# Nanobody variants against an FHA domain-containing protein from Micrococcales

Target sequence: MHISTGEVVDLDHSLIIGRQPSVSRVLGAVMPRLVQVHSASGDISRSHVEVRLDGWDVLLVDLKATNGTVLVRAGQAPRRLGQGEEAMLLDGDVAELGDGVSLLFEGLL

Starting nanobody (both chains numbered sequentially): EVQLVESGGGLVQAGESLRLSCAASGSISSIDMMGWYRQPPGKQREGVAAIYSNGALRYAESVKGRFAISKANAKNTVYLQMNSLRPEDTAVYYCKVLIPRGKYWGQGTQVTVSS

Here is the predicted structure of the unmutated complex.
Amino acid sequence: MHISTGEVVDLDHSLIIGRQPSVSRVLGAVMPRLVQVHSASGDISRSHVEVRLDGWDVLLVDLKATNGTVLVRAGQAPRRLGQGEEAMLLDGDVAELGDGVSLLFEGLL
Amino acid sequence: EVQLVESGGGLVQAGESLRLSCAASGSISSIDMMGWYRQPPGKQREGVAAIYSNGALRYAESVKGRFAISKANAKNTVYLQMNSLRPEDTAVYYCKVLIPRGKYWGQGTQVTVSS
């Protein structure tokens, strides 16, 4: 996962991404890693999205982000996720969080 | 919503073949992934094969070269050709389909391979 700010984060754990991310609850196997991003206007929620590992699947989960999450996939119009929506990530997908912060997913199947 | 109908399971002898099919029906705008998982007796469910909307294929290492996944796009149907079956392939086989905003599982079909 490439953050638009230049960081690269490996998808070896589930991630919670936001301007002040926290683990509200541990369910099942492994605690997620917390990935902090800068939100210049505060448009990014404290815990904005989860990148959840579920077997072979990598899921983008909107954590009821106030200003929403936009999924961008090649060949499709950008789509705003519903609150709490789980969307499958494919290679080359981009998640836009707001404040010019985006997540690029490479090396997926 | 979406309904999955699985077929093709059964009892066979080691070395024989089976073909599983899974048809997806209902309100489907697009499909992100279609695939097969299995649950061997007393074990956790594991991935077997998957086909993704970008054309990528994935196989469990234990089935590479023996199993082949394919799909008929016009029918929203995925197939699993299982050749050279072994007793360790005995499991309940589940179809899985991912669409935007949803994941769906079939009810499972028993595959039993006797020696």

All structures and effects on binding described here were computed, and none was measured.

## CDR2 and the target's W56 and L109

Predicted affinity for the R58S variant fell sharply relative to the starting design. In CDR2, R58 had lain against the target's W56 and L109, whereas the variant could not be placed reliably on the target. Arginine has a long aliphatic stem that can cover hydrophobic side chains, and serine was probably too short to do so.

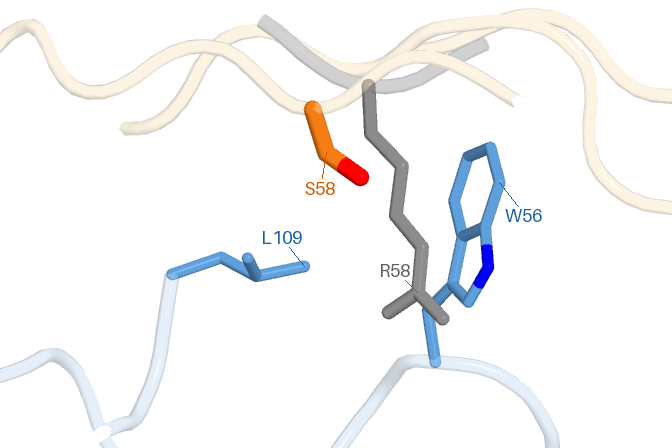
R58S near target W56 and L109, with the old side chain in gray, the new one in orange and target residues in blue. The close-ups each come from a single predicted structure, whose polar contacts are dashed; some don't hold up in repeat predictions, and the text doesn't count them.

The predicted effect of Y52K+Y59D, both in CDR2, was reduced engagement. Y52 had rested on target M88 and L109, while Y59 only grazed target W56. No dependable binding mode emerged after both aromatic rings were exchanged for charged groups, and neither mutation could be blamed individually. The starting design was retained.

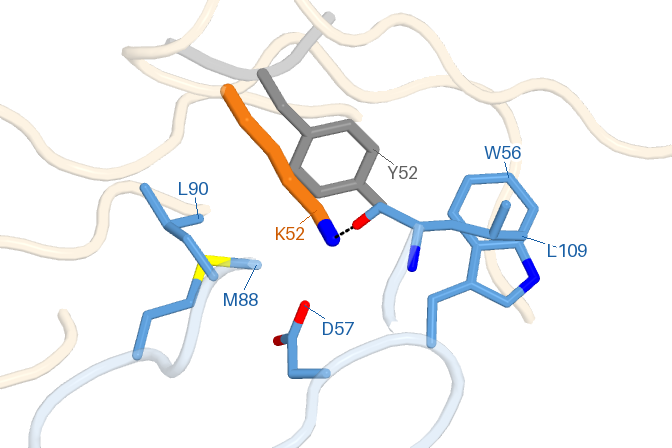
Y52K with target W56, D57, M88, L90 and L109.

## CDR3, CDR1 and the surface around target M88

The modelled engagement of the L98V+R101F variant intensified greatly. In CDR3, V98 kept the contact that leucine had made with target M88. R101 had formed a salt bridge with target E85 but sat close to the like-charged R79, which F101 merely brushed. The binder's P100 gained a backbone hydrogen bond to R79, and its K103 lost a salt bridge to target D54. Relief of charge repulsion may have contributed, although the mutations were not separated. This became the best design so far.

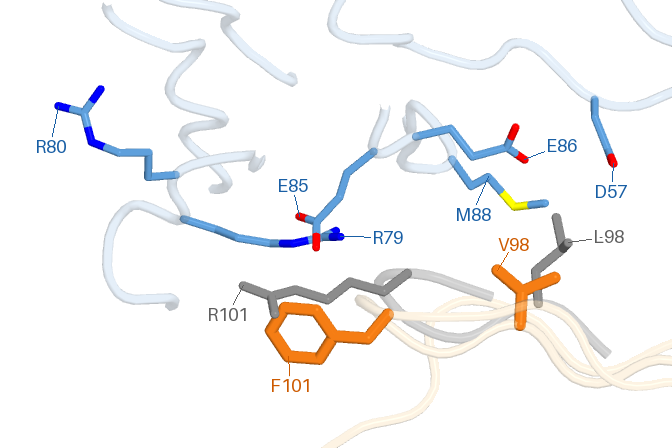
L98V+R101F with target R79, E85 and M88.

Predicted affinity dropped steeply for D32E+M33L, in CDR1, and the pair was discarded. D32 had formed a salt bridge with target R73, and the longer E32 reached both R73 and R79. L33 touched target M88, as methionine had. These contacts did not explain the loss, but showed that added charge pairing need not improve a prediction.

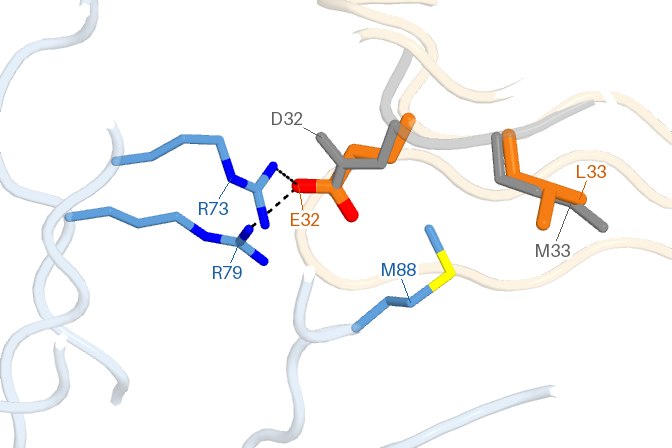
D32E+M33L with target R73, R79 and M88.

For P100N+K103H, in CDR3, predicted engagement improved, and both mutations were carried forward. N100 kept the backbone hydrogen bond to target R79, though not proline's side-chain contact. H103 replaced lysine's salt bridge to target E86 with a hydrogen bond and also lay against L59 and M88, a mixed surface suited to a polar ring.

The binder also shifted on the target. D32 gained a hydrogen bond to target Q76, and framework Y37 gained one to W56, while binder M33 and Y52 left M88 and A50 left W56. In this arrangement F101 sat among target L71, V72, R73 and D93, with its backbone hydrogen-bonded to that of M88. The benefit may have come from the rearrangement as a whole.

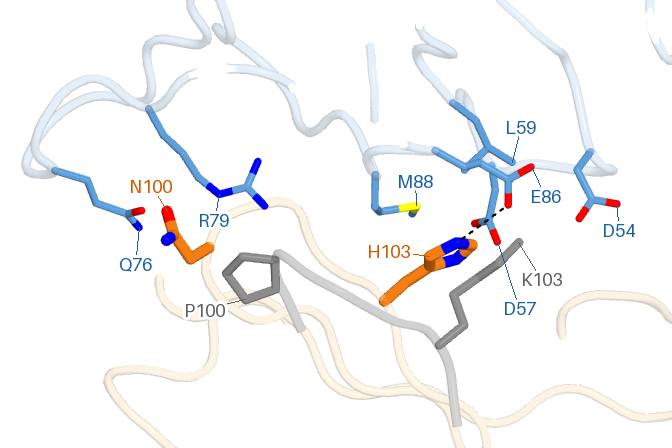
P100N+K103H with target L59, R79, E86 and M88.

The M33V+F101W variant's modelled engagement faded markedly against this new best design. V33 touched target L90, as M33 now did. W101 retained the phenylalanine's contacts and extended to target R79 and A87, but binder D32 lost its hydrogen bond to Q76 and Y52 lost contact with L90. The larger ring or the shorter, branched valine may have disturbed the neighboring fit.

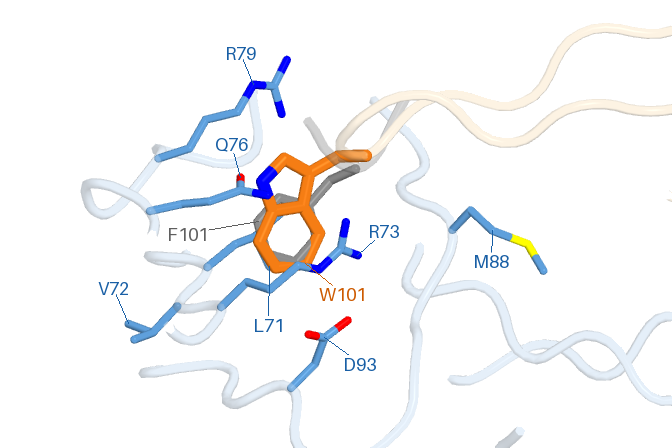
F101W with target L71, V72, R73, R79, M88 and D93.

## The CDR2 edge and the site around target L71

Predicted affinity for Y59D alone stayed about the same, and the mutation was not adopted. Tyrosine and aspartate both made only glancing contact with target W56. Tolerance of such different side chains suggested that this CDR2 position contributed little.

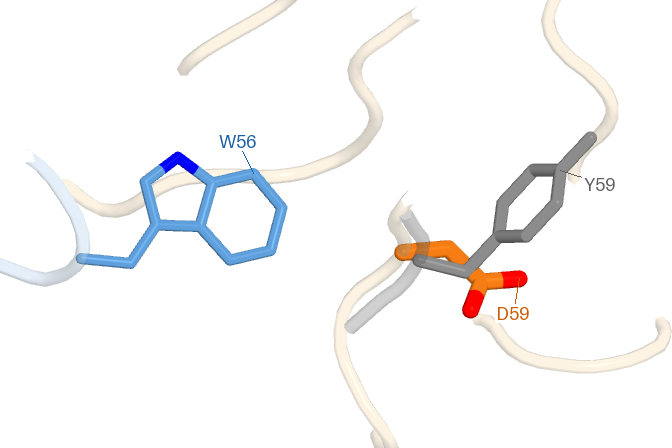
Y59D beside target W56.

The computed effect of F101R, which restored the starting residue, was a large reduction in engagement. R101 left the site formed by target L71, V72, R73 and D93, pairing with E85 and hydrogen-bonding to the R80 backbone, again near the positive R79. The binder shifted, losing the D32 hydrogen bond to target Q76 and the Y37 bond to W56. This single mutation indicated that phenylalanine mattered to the arrangement, probably by covering nonpolar surface without bringing charge to an arginine-rich region.

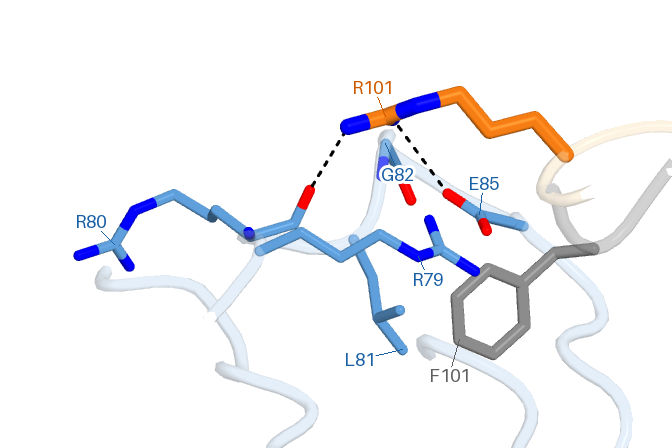
F101R with target R79, R80 and E85, with the old binder laid onto the new pose.

Engagement of the S30N+F101W variant was expected to weaken. In CDR1, S30 had just reached target Q76, and N30 made no consistent contact. W101 again spread to target R79 and A87, and binder N100 lost its backbone hydrogen bond to R79, although R58 gained one to the target's L108 backbone. Both tryptophan variants thus fared worse, suggesting an oversized ring, but each carried another mutation.

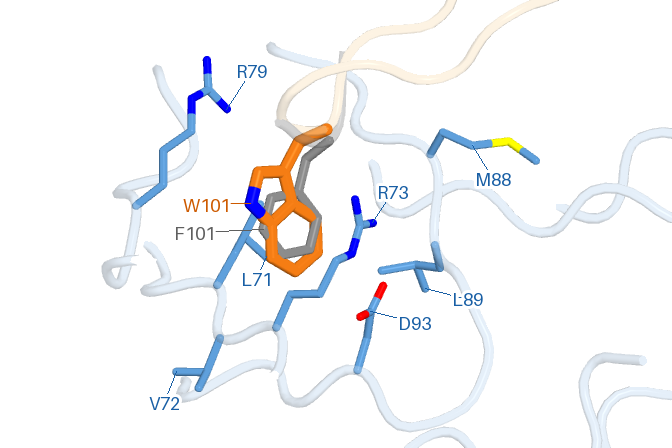
F101W with target L71, V72, R73, R79, L89 and D93.

## Binder residues around target M88 and L90

Predicted affinity went down for M33W+H103Y. W33 reached target M88 as well as L90, and Y103 reproduced histidine's contacts with L59, E86 and M88. Farther away, binder A50 gained contact with target W56, but Y37 and R58 lost their hydrogen bonds to that residue, and Y52 lost contact with L90. The added bulk may have been accommodated at the expense of the W56 side of the interface.

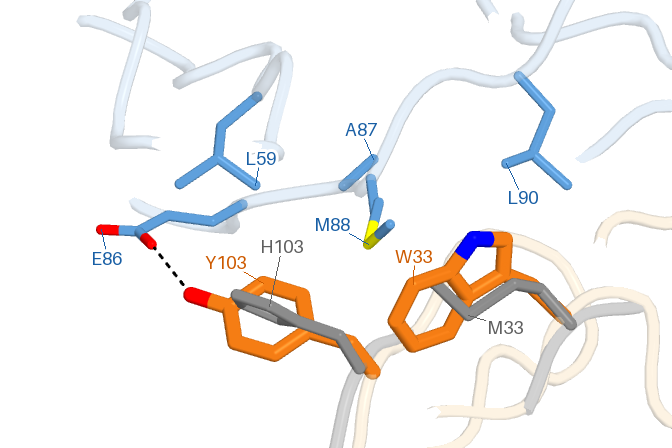
M33W+H103Y with target L59, E86, M88 and L90.

For D32L+K96F, predicted engagement was much reduced. D32 had paired with target R73, hydrogen-bonded to Q76 and touched L90, while K96, in CDR3, had paired with target D57 and lain against M88. The variant yielded no trustworthy complex. Neither hydrophobic replacement could form a salt bridge, so lost charge complementarity at one or both sites was a plausible cause.

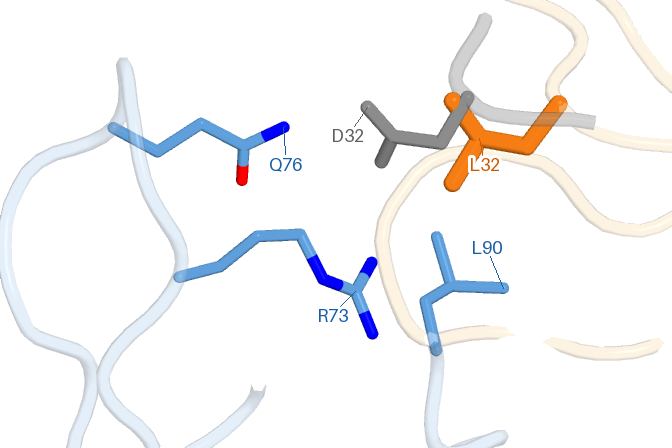
D32L with target R73, Q76 and L90.

The V98I+F101Y variant's computed engagement fell away sharply, and its position on the target was uncertain. V98 had contacted target M88, and F101 had occupied the adjacent L71 site. The mutations added only a methylene and a hydroxyl group, respectively, so this part of CDR3 may have had little spare room or little tolerance for a polar ring tip.

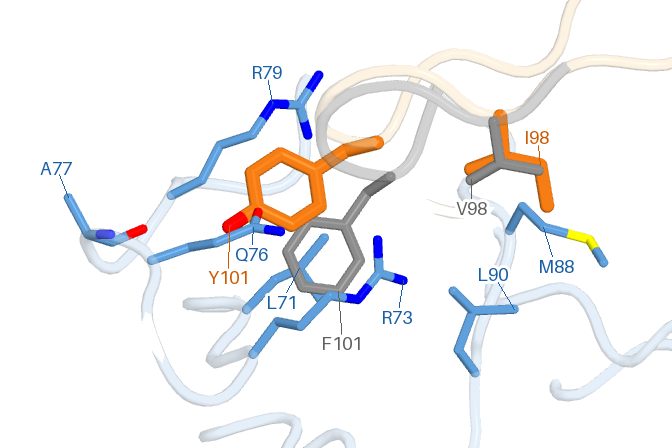
V98I+F101Y with target L71, R73, M88 and L90, with the variant laid onto the earlier design's pose.

Predicted affinity for Y52F+F101L declined. F52 kept tyrosine's contacts with target L90 and L109. L101 still touched L71 and R73 and reached R79, but lost V72, D93 and the backbone hydrogen bond to M88. Binder H103 also lost contact with target L59. The larger contact changes were at position 101, hinting that hydrophobicity alone could not replace the flat ring.

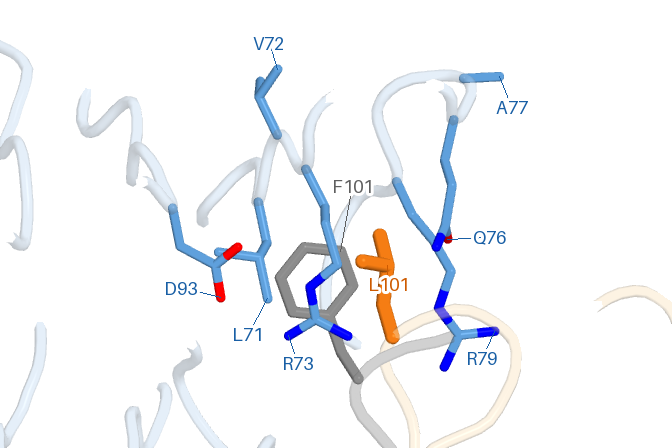
F101L with target L71, V72, R73, R79 and D93.

The modelled effect of Y59W+F101A was a severe loss of engagement. W59, like tyrosine, only skimmed target W56. A101 gave up the L71 site and touched target E85 instead, and the binder shifted, breaking the D32 hydrogen bond to Q76. Given the earlier tolerance at position 59, removal of the phenyl ring was the likelier cause.

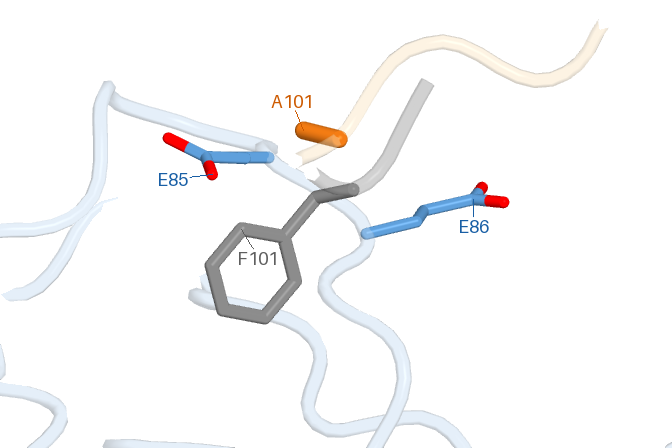
F101A with target E85 and E86, with the old binder laid onto the new pose.

## Target L109 and the region around R73

The Y52K variant's predicted engagement strengthened, making it the best design so far. Y52 had lain against target L90 and L109. K52 kept the L109 contact and hydrogen-bonded to its backbone, as a flexible stem ending in an amino group is well suited to do. Binder M33 regained target M88 and F101 reached L89, although R58 lost its hydrogen bond to the W56 backbone. Y52K had fared worse alongside Y59D in the starting design, so its value may have depended on the rearranged interface.

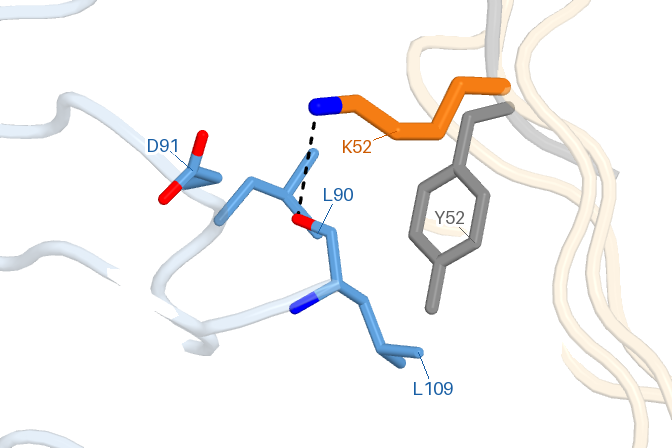
Y52K with target L90, D91 and L109.

Predicted affinity for D32H fell heavily against that design. H32 still touched target R73, hydrogen-bonded to Q76 and additionally reached L90, but the R73 salt bridge was gone. The backbone hydrogen bond of binder N100 moved from target R79 to R73, and F101 lost L89. Negative charge therefore appeared important here, although the earlier glutamate variant suggested that charge alone might not suffice.

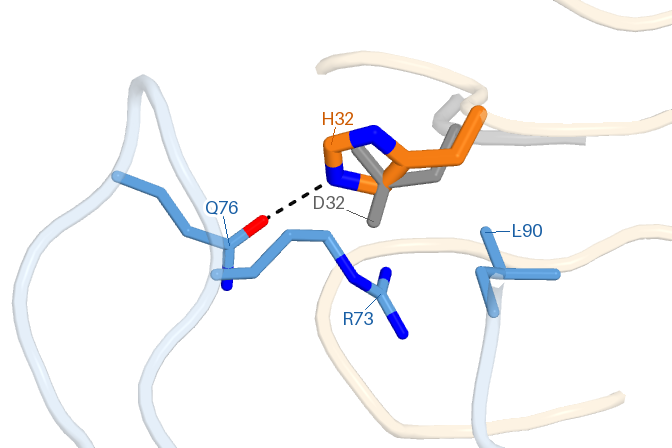
D32H with target R73, Q76 and L90.

For F101N, computed engagement was greatly reduced, and no reliable placement was obtained. F101 had contacted target L71, V72, R73, L89 and D93. A small polar amide was probably unable to cover this surface, even though its backbone could in principle still have bonded to target M88.

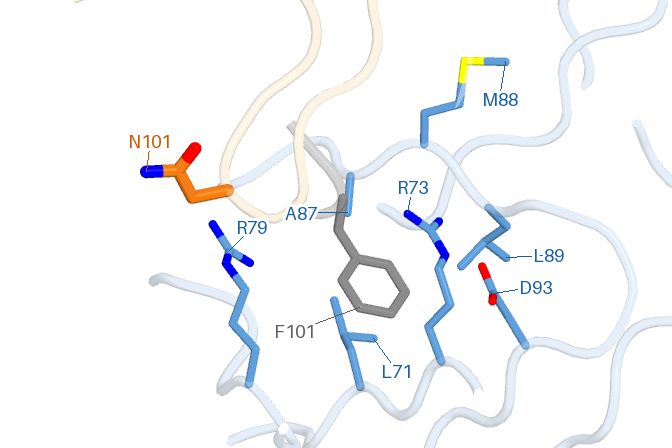
F101N with target L71, R73, M88, L89 and D93, with the variant laid onto the earlier design's pose.

The R58M+V98M variant's engagement was predicted to fade substantially. M58 preserved arginine's contacts with target W56 and L109, and M98 reached L90 as well as M88. Binder M33 lost L90, and the N100 backbone again switched from target R79 to R73. Crowding by M98 or loss of arginine's charged group could have been responsible, and the contacts did not settle which.

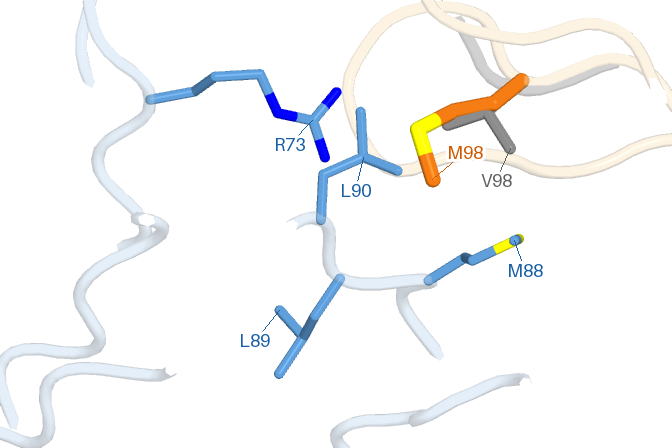
V98M with target R73, M88, L89 and L90.

## The complex as a whole

The best design overall carried Y52K+L98V+P100N+R101F+K103H. It was predicted to bind far better than the starting nanobody, with a confidently modelled interface.

Final sequence: EVQLVESGGGLVQAGESLRLSCAASGSISSIDMMGWYRQPPGKQREGVAAIKSNGALRYAESVKGRFAISKANAKNTVYLQMNSLRPEDTAVYYCKVVINFGHYWGQGTQVTVSS

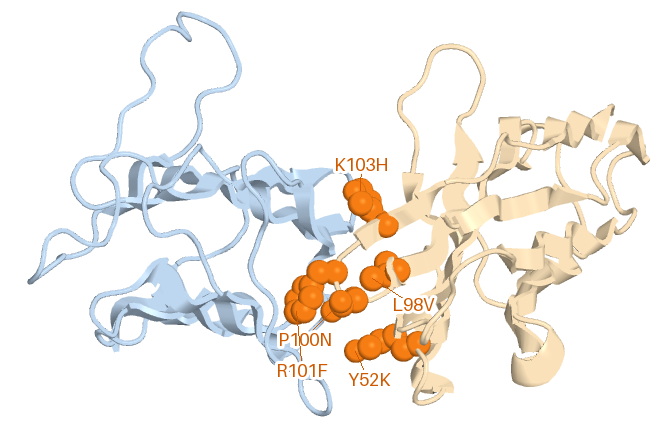
The whole final complex, with the target in pale blue, the binder in pale orange and side chains that differ from the start as orange spheres.

The predictions favored a binder that covered the target's nonpolar strand residues with closely fitting side chains and matched the surrounding charges. The clearest preference was for phenylalanine at binder position 101, against target L71, V72, R73, L89 and D93, with its backbone bonded to M88. Arginine and asparagine each fared far worse there, and no paired variant containing alanine, leucine, tyrosine or tryptophan matched it. Around target M88 and L90, the favored set was a flexible M33, a compact V98 and the polar ring of H103, which also bonded to E86. N100 contributed through its backbone to target R79.

At the margins, the models favored aspartate at binder position 32 for target R73 and Q76, and retained lysine at 96 for D57, though K96 was never changed alone. Framework Y37 hydrogen-bonded to target W56 and D57. Long, polar-tipped side chains suited CDR2, with R58 across target W56 and L109 and K52 reaching the L109 backbone, while position 59 appeared permissive.

The changes to avoid, on these predictions, were replacing F101, removing the charge of D32, shortening R58 and, less certainly, adding bulk at positions 33 and 98. Extra contacts at a mutated residue often came with losses elsewhere, and the favored designs were those in which the whole interface fitted together.